Engineer: The target is a DUF218 domain-containing protein from Corynebacterium, possibly just one domain of it.

Target sequence: MNPILVLGSKVENGRVSSLLATRLDKAIELVSHNPEVPIVVSGLGESGPMAQYLREHGISNIIEEDAATSTNENLENAHALLPDTKCWTVVSNDFHAWRTYLWAWHLGIPIKVITAKTPLPARMRMLGRECFALPHSTSRVLWRKLVS

Starting minibinder, 64 residues: DSPEDRYLRSRHNALVKIAEKYGKVPPEKIEAFKKDFEAMMARGGEVSFEEKAAFLDEFLRMIQ

Folding the sequences together gives this model.
Amino acid sequence: MNPILVLGSKVENGRVSSLLATRLDKAIELVSHNPEVPIVVSGLGESGPMAQYLREHGISNIIEEDAATSTNENLENAHALLPDTKCWTVVSNDFHAWRTYLWAWHLGIPIKVITAKTPLPARMRMLGRECFALPHSTSRVLWRKLVS
Amino acid sequence: DSPEDRYLRSRHNALVKIAEKYGKVPPEKIEAFKKDFEAMMARGGEVSFEEKAAFLDEFLRMIQ
Repeated sequence: MNPILVLGSKVENGRVSSLLATRLDKAIELVSHNPEVPIVVSGLGESGPMAQYLREHGISNIIEEDAATSTNENLENAHALLPDTKCWTVVSNDFHAWRTYLWAWHLGIPIKVITAKTPLPARMRMLGRECFALPHSTSRVLWRKLVS
Repeated sequence: DSPEDRYLRSRHNALVKIAEKYGKVPPEKIEAFKKDFEAMMARGGEVSFEEKAAFLDEFLRMIQ
């Protein structure tokens, strides 16, 4: 099972926002049958409250990444902490999932984006793709072999 | 930059940011890591990709 990366977003008074909670709820759902799958929560000043939320919901395999300040840093820092990862399951509400895939492509970090439900009136189109970061690239095949 | 070099530099830069943020690694060791990485990358093909990745893995263990 691929490790899960939950992208951080706004935290208010030390508490996750309702939007951020939807991301964390999706991650909890995804590991419900595979509790050994690690969940990385990433974002400067956001990872602590996110980890607390997960612990309160019975999740124990949590990795906090508290240095990232952007989506590209979320990806870079998570992968730097778990460099043997062959593919990440990235959870976001982001309508602009293409930007996340573009950053992953540029960095050579294979990902699959899972979009958490967004409250009305936002109607997000979920791309629902498998792990996709230049899968036909010779460089990507080399990286997989070398990180094994 | 080749795709391999871009990957290695991305890992290096992320490890530096993490090490600086978490404070477990003395600043002089972080500076040595940065200096040694650049020297290693400057040697190009004289240092294999596997050797460069192992160098990064060693620093990761120091953070953890």

Where is the site?

Analyst: It is largely helical, taking in target Glu73, Glu76, Asn77, His79, Ala80, Leu81, His106 and Leu107, bordered by loop residues including Asp66 and Pro83. The binder presents mainly its first helix. All structures and outcomes here are computed predictions, untested by experiment.

Engineer: Binder Tyr22 hydrogen-bonds to the backbone of target Glu64 and Asp66. Does Tyr22Arg bind better or worse?

Analyst: Better, by prediction, so it becomes the working design. Arg22 loses those bonds and only grazes target Glu64 and Leu81, leaving the gain unexplained by contacts.

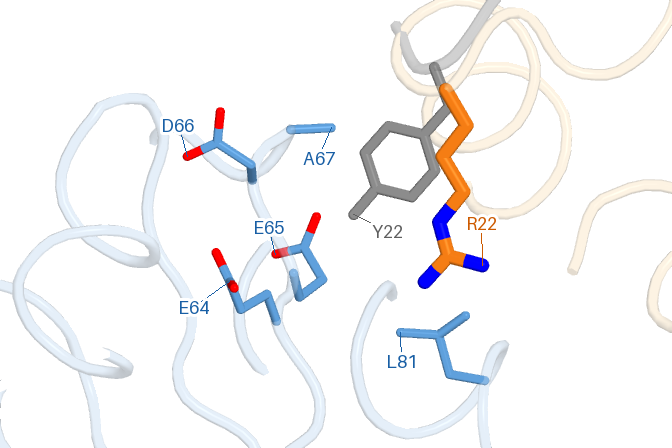
Tyr22Arg near target Glu64, Asp66 and Leu81, with old side chain gray, new orange and target residues blue. Dashes in these pictures mark polar contacts in a single prediction; the text counts only contacts that most of the models share.

Engineer: In the binder's third helix, Asp57 skims target Pro83, while Leu60 rests against Leu81 and Pro83. Does Asp57Ile/Leu60Ala compromise binding?

Analyst: Yes, predicted binding is severely compromised. No reliable pose emerges. Alanine may be too short for that hydrophobic patch, though Ile57 could also contribute.

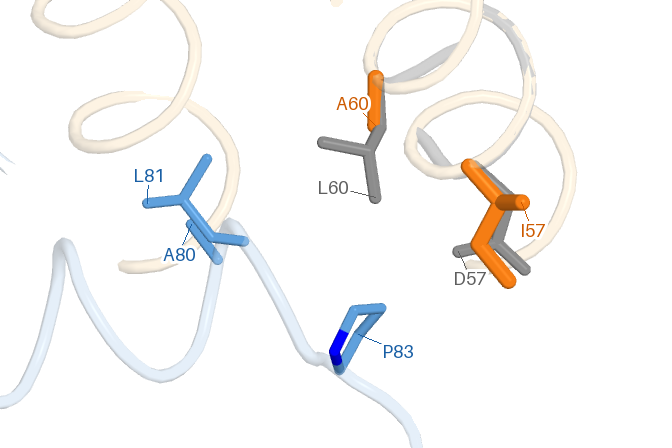
Asp57Ile/Leu60Ala near target Leu81 and Pro83.

Engineer: Binder Ala14 sits against target Glu76 and Asn77, and Lys17 forms a salt bridge with Glu73. Does Ala14Leu/Lys17Arg strengthen the hold?

Analyst: No, modelled binding gets much weaker. The binder's placement becomes uncertain. Leucine may crowd the target helix, but this pair cannot isolate that.

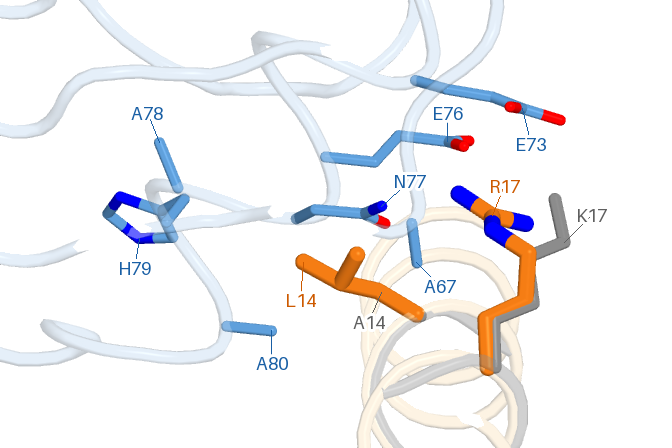
Ala14Leu/Lys17Arg near target Glu73, Glu76 and Asn77.

Engineer: Would you expect Lys17Arg/Glu20Arg to loosen the hold? Binder Lys17 pairs with target Glu73, and Glu20 has no lasting contact.

Analyst: No, I expect it to tighten, and both substitutions enter the working design. Arg17 bridges target Glu73 and Glu76 and hydrogen-bonds to Asn77, probably because its broad guanidinium group reaches several partners. Arg20 makes no consistent contact, though its charge might help near this acidic patch.

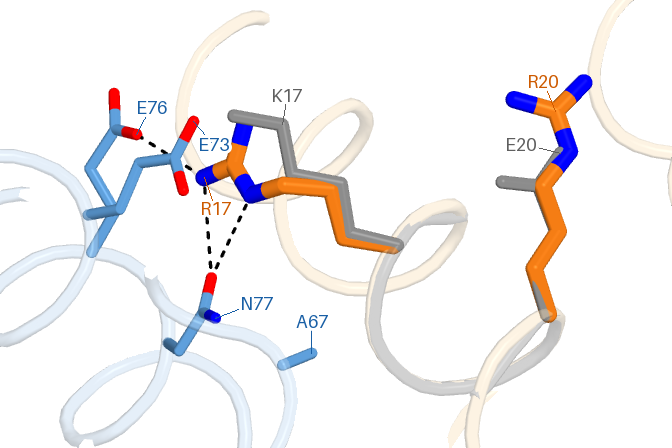
Lys17Arg/Glu20Arg near target Glu73, Glu76 and Asn77.

Engineer: Binder Arg6 lies against target His106 and hydrogen-bonds to its backbone, while Ile18 contacts Asn77 and Leu81. Is Arg6Pro/Ile18Phe better or worse?

Analyst: Far worse; predicted binding drops sharply. There is no dependable pose. Proline cannot donate that hydrogen bond and may distort the helix, while phenylalanine may be too bulky.

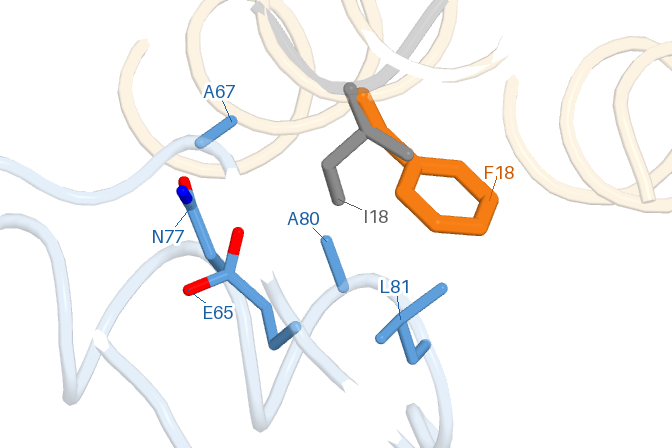
Ile18Phe near target Asn77 and Leu81.

Engineer: Binder Ser10 hydrogen-bonds to target Glu76, and Leu15 covers Ala80. Tell me if Ser10Arg/Leu15Gln compromises binding.

Analyst: Yes, computed binding is weaker. Arg10 trades target Glu76 for a hydrogen bond to His106 and contact with Leu107, and Gln15 hardly reaches Ala80. The new contacts apparently fail to make up for the old.

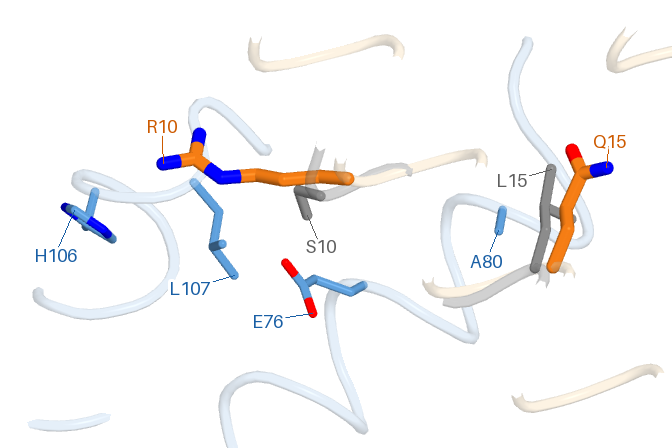
Ser10Arg/Leu15Gln near target Glu76, Ala80, His106 and Leu107.

Engineer: Does Arg6Met/Arg17Lys strengthen binding? Binder Arg6 holds target His106, and Arg17 engages Glu73, Glu76 and Asn77.

Analyst: No, predicted binding gets far weaker. Met6 has no stable contact, and Lys17 keeps only the salt bridge to target Glu73. Losing polar links at separate points along the helix is a plausible cause.

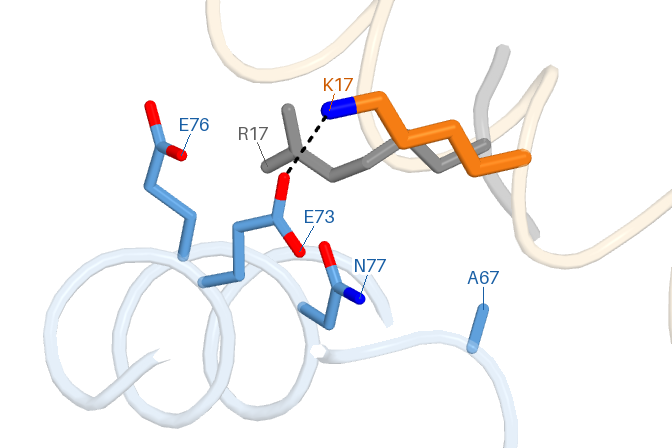
Arg17Lys near target Glu73, Glu76 and Asn77.

Engineer: Binder Ala14 meets target Glu76 and Asn77, while Arg22 grazes Glu64 and Leu81. Would Ala14Gly/Arg22Gln loosen the hold?

Analyst: No, the modelled hold tightens, and the working design takes both. Gly14 lightly brushes target Glu76, Asn77 and Ala80, and Gln22 makes no persistent contact. Removing the methyl group may let the helices settle together, but neither substitution can be credited alone.

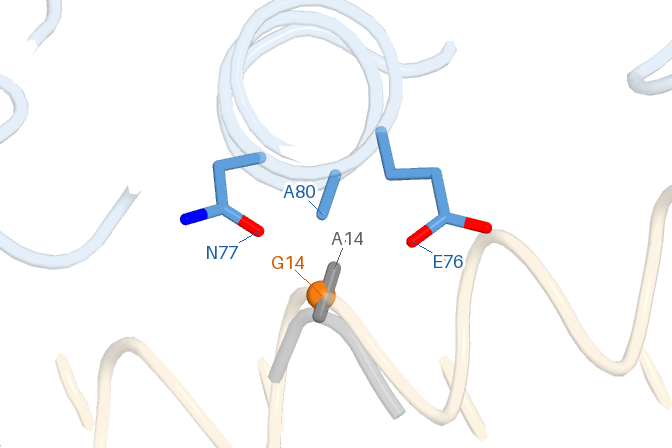
Ala14Gly near target Glu76, Asn77 and Ala80.

Engineer: Binder Tyr7 hydrogen-bonds to target His79 and touches Gly108, and Arg11 leans on Pro83. Does Tyr7Phe/Arg11Phe bind better or worse?

Analyst: Much worse, by prediction. The binder finds no convincing position. Phe7 lacks the hydrogen-bonding hydroxyl, and Phe11 replaces a flexible charged chain with a rigid ring; either could matter.

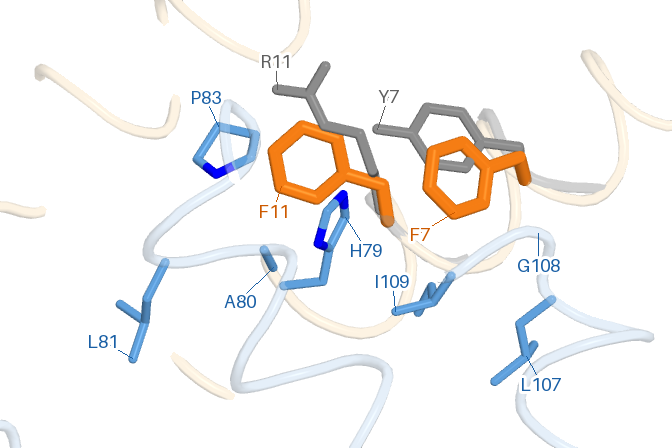
Tyr7Phe/Arg11Phe near target His79, Pro83 and Gly108.

Engineer: Binder Gly14 just brushes target Glu76, Asn77 and Ala80. Does Gly14Lys compromise binding?

Analyst: Yes, predicted binding suffers badly. No trustworthy pose remains. Lysine might seem suited to the nearby glutamate, but this single substitution suggests there is no room for it.

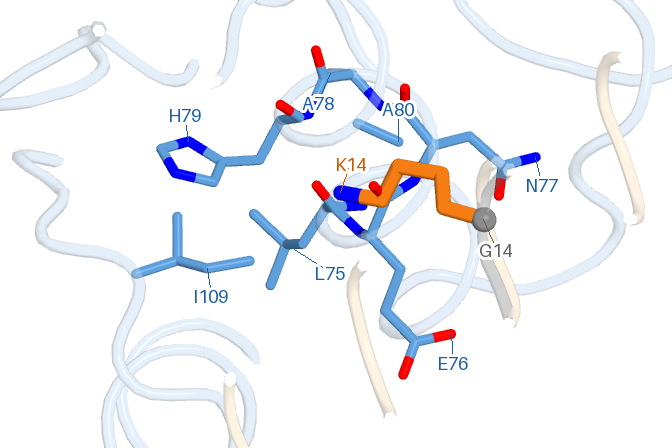
Gly14Lys near target Glu76, Asn77 and Ala80.

Engineer: Binder Leu15 covers target Ala80, and Leu60 meets Leu81 and Pro83. Does Leu15Phe/Leu60Met strengthen the hold?

Analyst: No, computed binding weakens greatly. The docking is uncertain. Both replacements are hydrophobic, so shape probably matters at one or both positions.

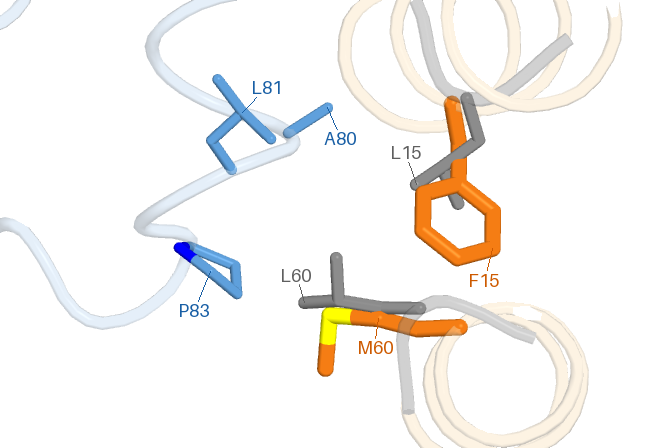
Leu15Phe/Leu60Met near target Ala80, Leu81 and Pro83.

Engineer: Would you expect Arg6His/Ile18Leu to loosen it? Binder Arg6 bonds to target His106, and Ile18 nestles against Asn77 and Leu81.

Analyst: Yes, I expect it to loosen considerably. His6 only skims target His106 and Leu107, while Leu18 keeps the old contacts and adds Glu65 and Ala80. The lost backbone hydrogen bond may outweigh that wider packing, though Leu18 could itself be unfavorable.

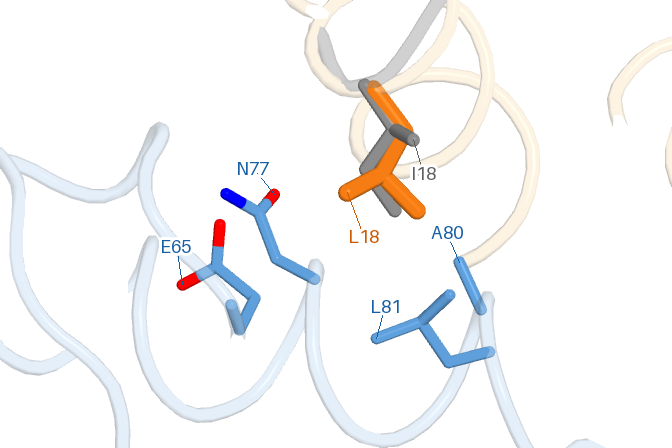
Ile18Leu near target Glu65, Asn77, Ala80 and Leu81.

Engineer: Binder Gly14 lies close to target Glu76 and Asn77, which Arg17 binds along with Glu73. Is Gly14Lys/Arg17His better or worse?

Analyst: Far worse; modelled binding drops steeply. The pose is unresolved. Lys14 is damaging even alone, and histidine, short and mostly neutral, seems unlikely to sustain arginine's salt bridges.

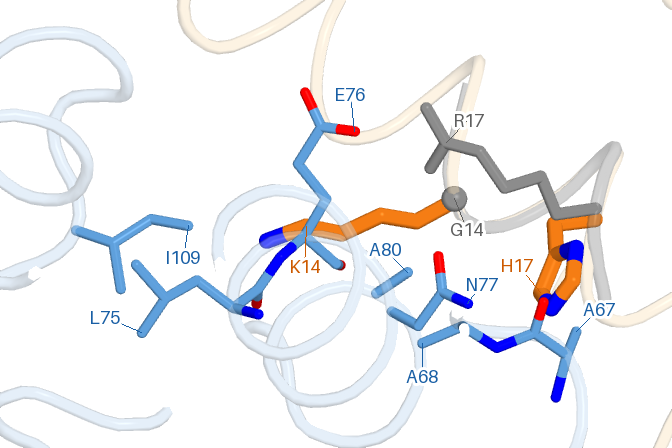
Gly14Lys/Arg17His near target Glu76 and Asn77.

Engineer: Binder Leu60 rests on target Leu81 and Pro83. Tell me if Leu60Val compromises binding.

Analyst: Yes, heavily, according to the prediction. The binder cannot be placed reliably. Valine is shorter and less comfortable in a helix. Together with the alanine and methionine variants, this suggests a need for leucine's particular shape.

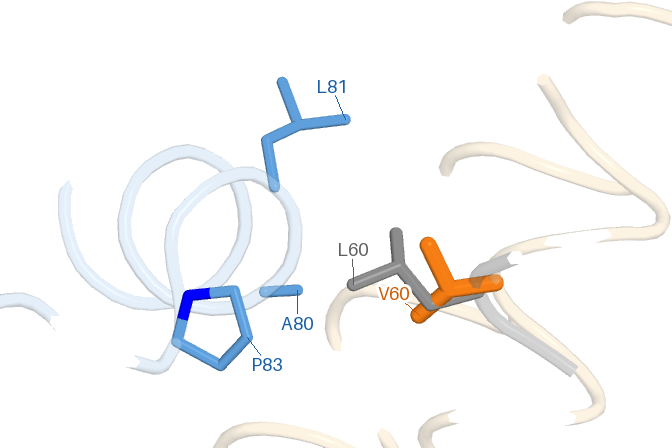
Leu60Val near target Leu81 and Pro83.

Engineer: Binder Lys21 touches target Leu44 and Ala67 and forms a salt bridge with Asp66, while Gln64, at the binder's tail, grazes Leu81. Does Lys21Glu/Gln64Ala strengthen binding?

Analyst: No, predicted binding gets much weaker. No credible arrangement appears. Glu21 would put like charge beside target Asp66, the likelier cause, although Ala64 is not excluded.

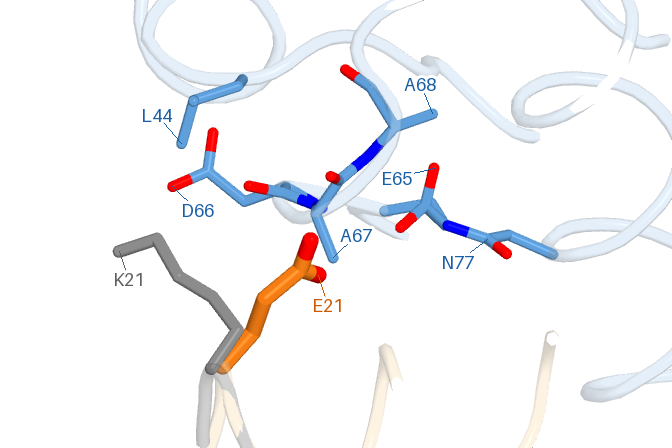
Lys21Glu near target Leu44, Asp66 and Ala67.

Engineer: Binder Gly14 skims target Glu76, Asn77 and Ala80, and Leu15 sits on Ala80. Would Gly14Ser/Leu15Met loosen the hold?

Analyst: Yes, the computed hold loosens greatly. Ser14 hydrogen-bonds to target Asn77, and binder Gln64 to the backbone of target Leu81, but Met15 scarcely meets Ala80. Binder Arg6 also loses target His106, and binder Tyr7 its bond to target His79. The helix may shift, gaining local bonds at the expense of distant ones.

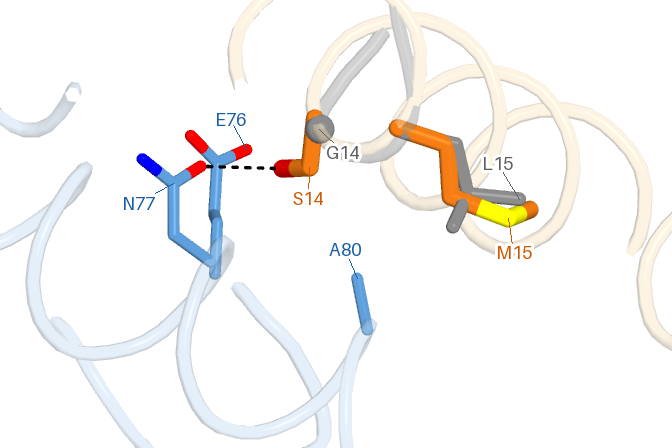
Gly14Ser/Leu15Met near target Glu76, Asn77 and Ala80.

Engineer: Binder Arg11 contacts target Pro83, and Arg17 links Glu73, Glu76 and Asn77. Does Arg11Trp/Arg17Lys bind better or worse?

Analyst: Much worse, by prediction. The binding position is unclear. Tryptophan may be too bulky beside target Pro83, and lysine may thin the polar network; their effects cannot be separated here.

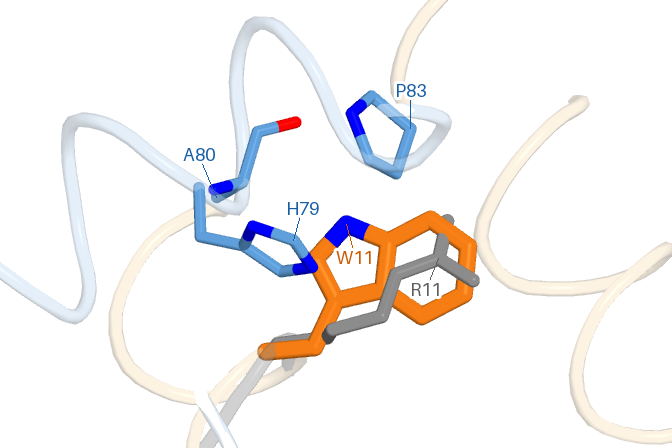
Arg11Trp near target His79, Ala80 and Pro83.

Engineer: Does Arg17Lys alone compromise binding? It changes the binder's link to target Glu73, Glu76 and Asn77.

Analyst: Yes, predicted binding is severely compromised. Lys17 bridges target Glu76 and touches Glu73, but the Glu73 salt bridge and Asn77 hydrogen bond disappear. Binder Arg6 also stops resting against target His106. Positive charge alone seems insufficient without arginine's reach and spread of donors.

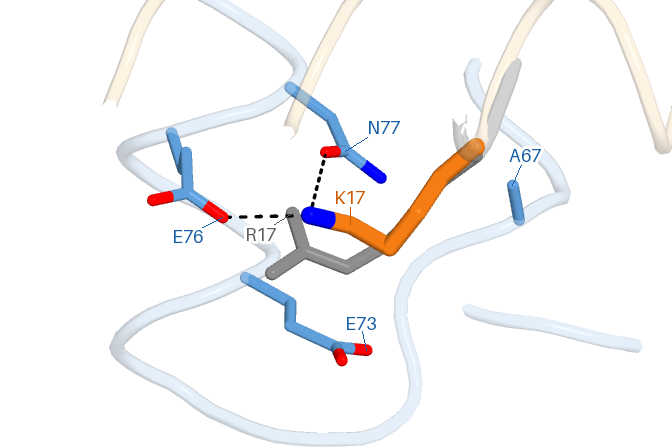
Arg17Lys near target Glu73, Glu76 and Asn77.

Engineer: Binder Leu15 covers target Ala80, and Arg17 holds Glu73, Glu76 and Asn77. Does Leu15Ile/Arg17Lys strengthen the hold?

Analyst: No, modelled binding gets far weaker. No settled pose emerges. Lys17 alone is already costly, so this says little about isoleucine.

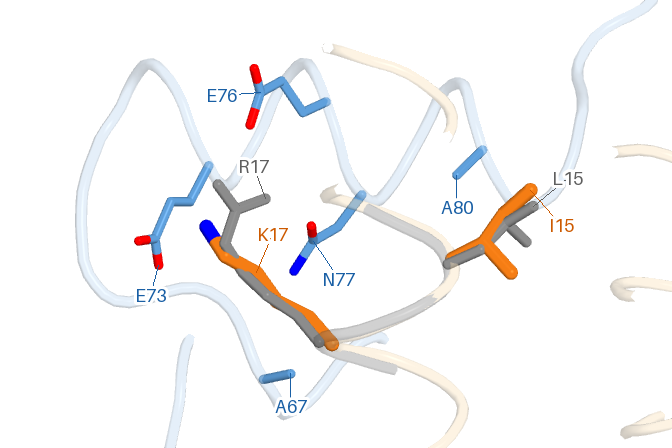
Leu15Ile/Arg17Lys near target Glu73, Glu76, Asn77 and Ala80.

Engineer: Which design is best overall?

Analyst: The working design, carrying Ala14Gly/Lys17Arg/Glu20Arg/Tyr22Gln relative to the start. It is predicted to bind far better, with a confidently modelled interface.

Its sequence: DSPEDRYLRSRHNGLVRIARKQGKVPPEKIEAFKKDFEAMMARGGEVSFEEKAAFLDEFLRMIQ

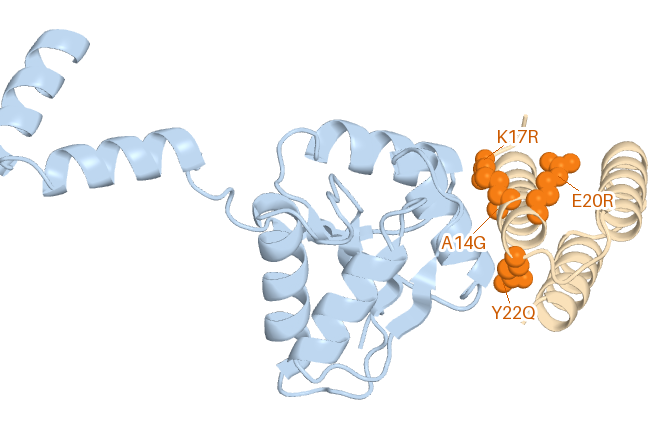
The final complex, with target pale blue, binder pale orange and side chains that differ from the start as orange spheres.

Engineer: What does this target want from a binder?

Analyst: The predictions favor a helix running close along the site, with positive side chains facing its acidic residues. Single substitutions give the clearest evidence: arginine at binder position 17 for target Glu73, Glu76 and Asn77; glycine rather than lysine at 14, where space seems tight; and leucine at 60 for target Leu81 and Pro83. Binder Tyr22 and its hydrogen bonds are dispensable.

Paired substitutions suggest, less firmly, keeping binder Arg6 for target His106, Tyr7 for His79, Ser10 for Glu76, Arg11 for Pro83 and Lys21 for Asp66. They also favor aliphatic binder Leu15 and Ile18 over target Ala80 and Leu81.

The predictions argue against bulk at binder position 14, negative charge at 21, and new aromatic rings at 11, 15 or 18. Even conservative swaps, such as lysine at 17 or valine at 60, carry a large predicted cost.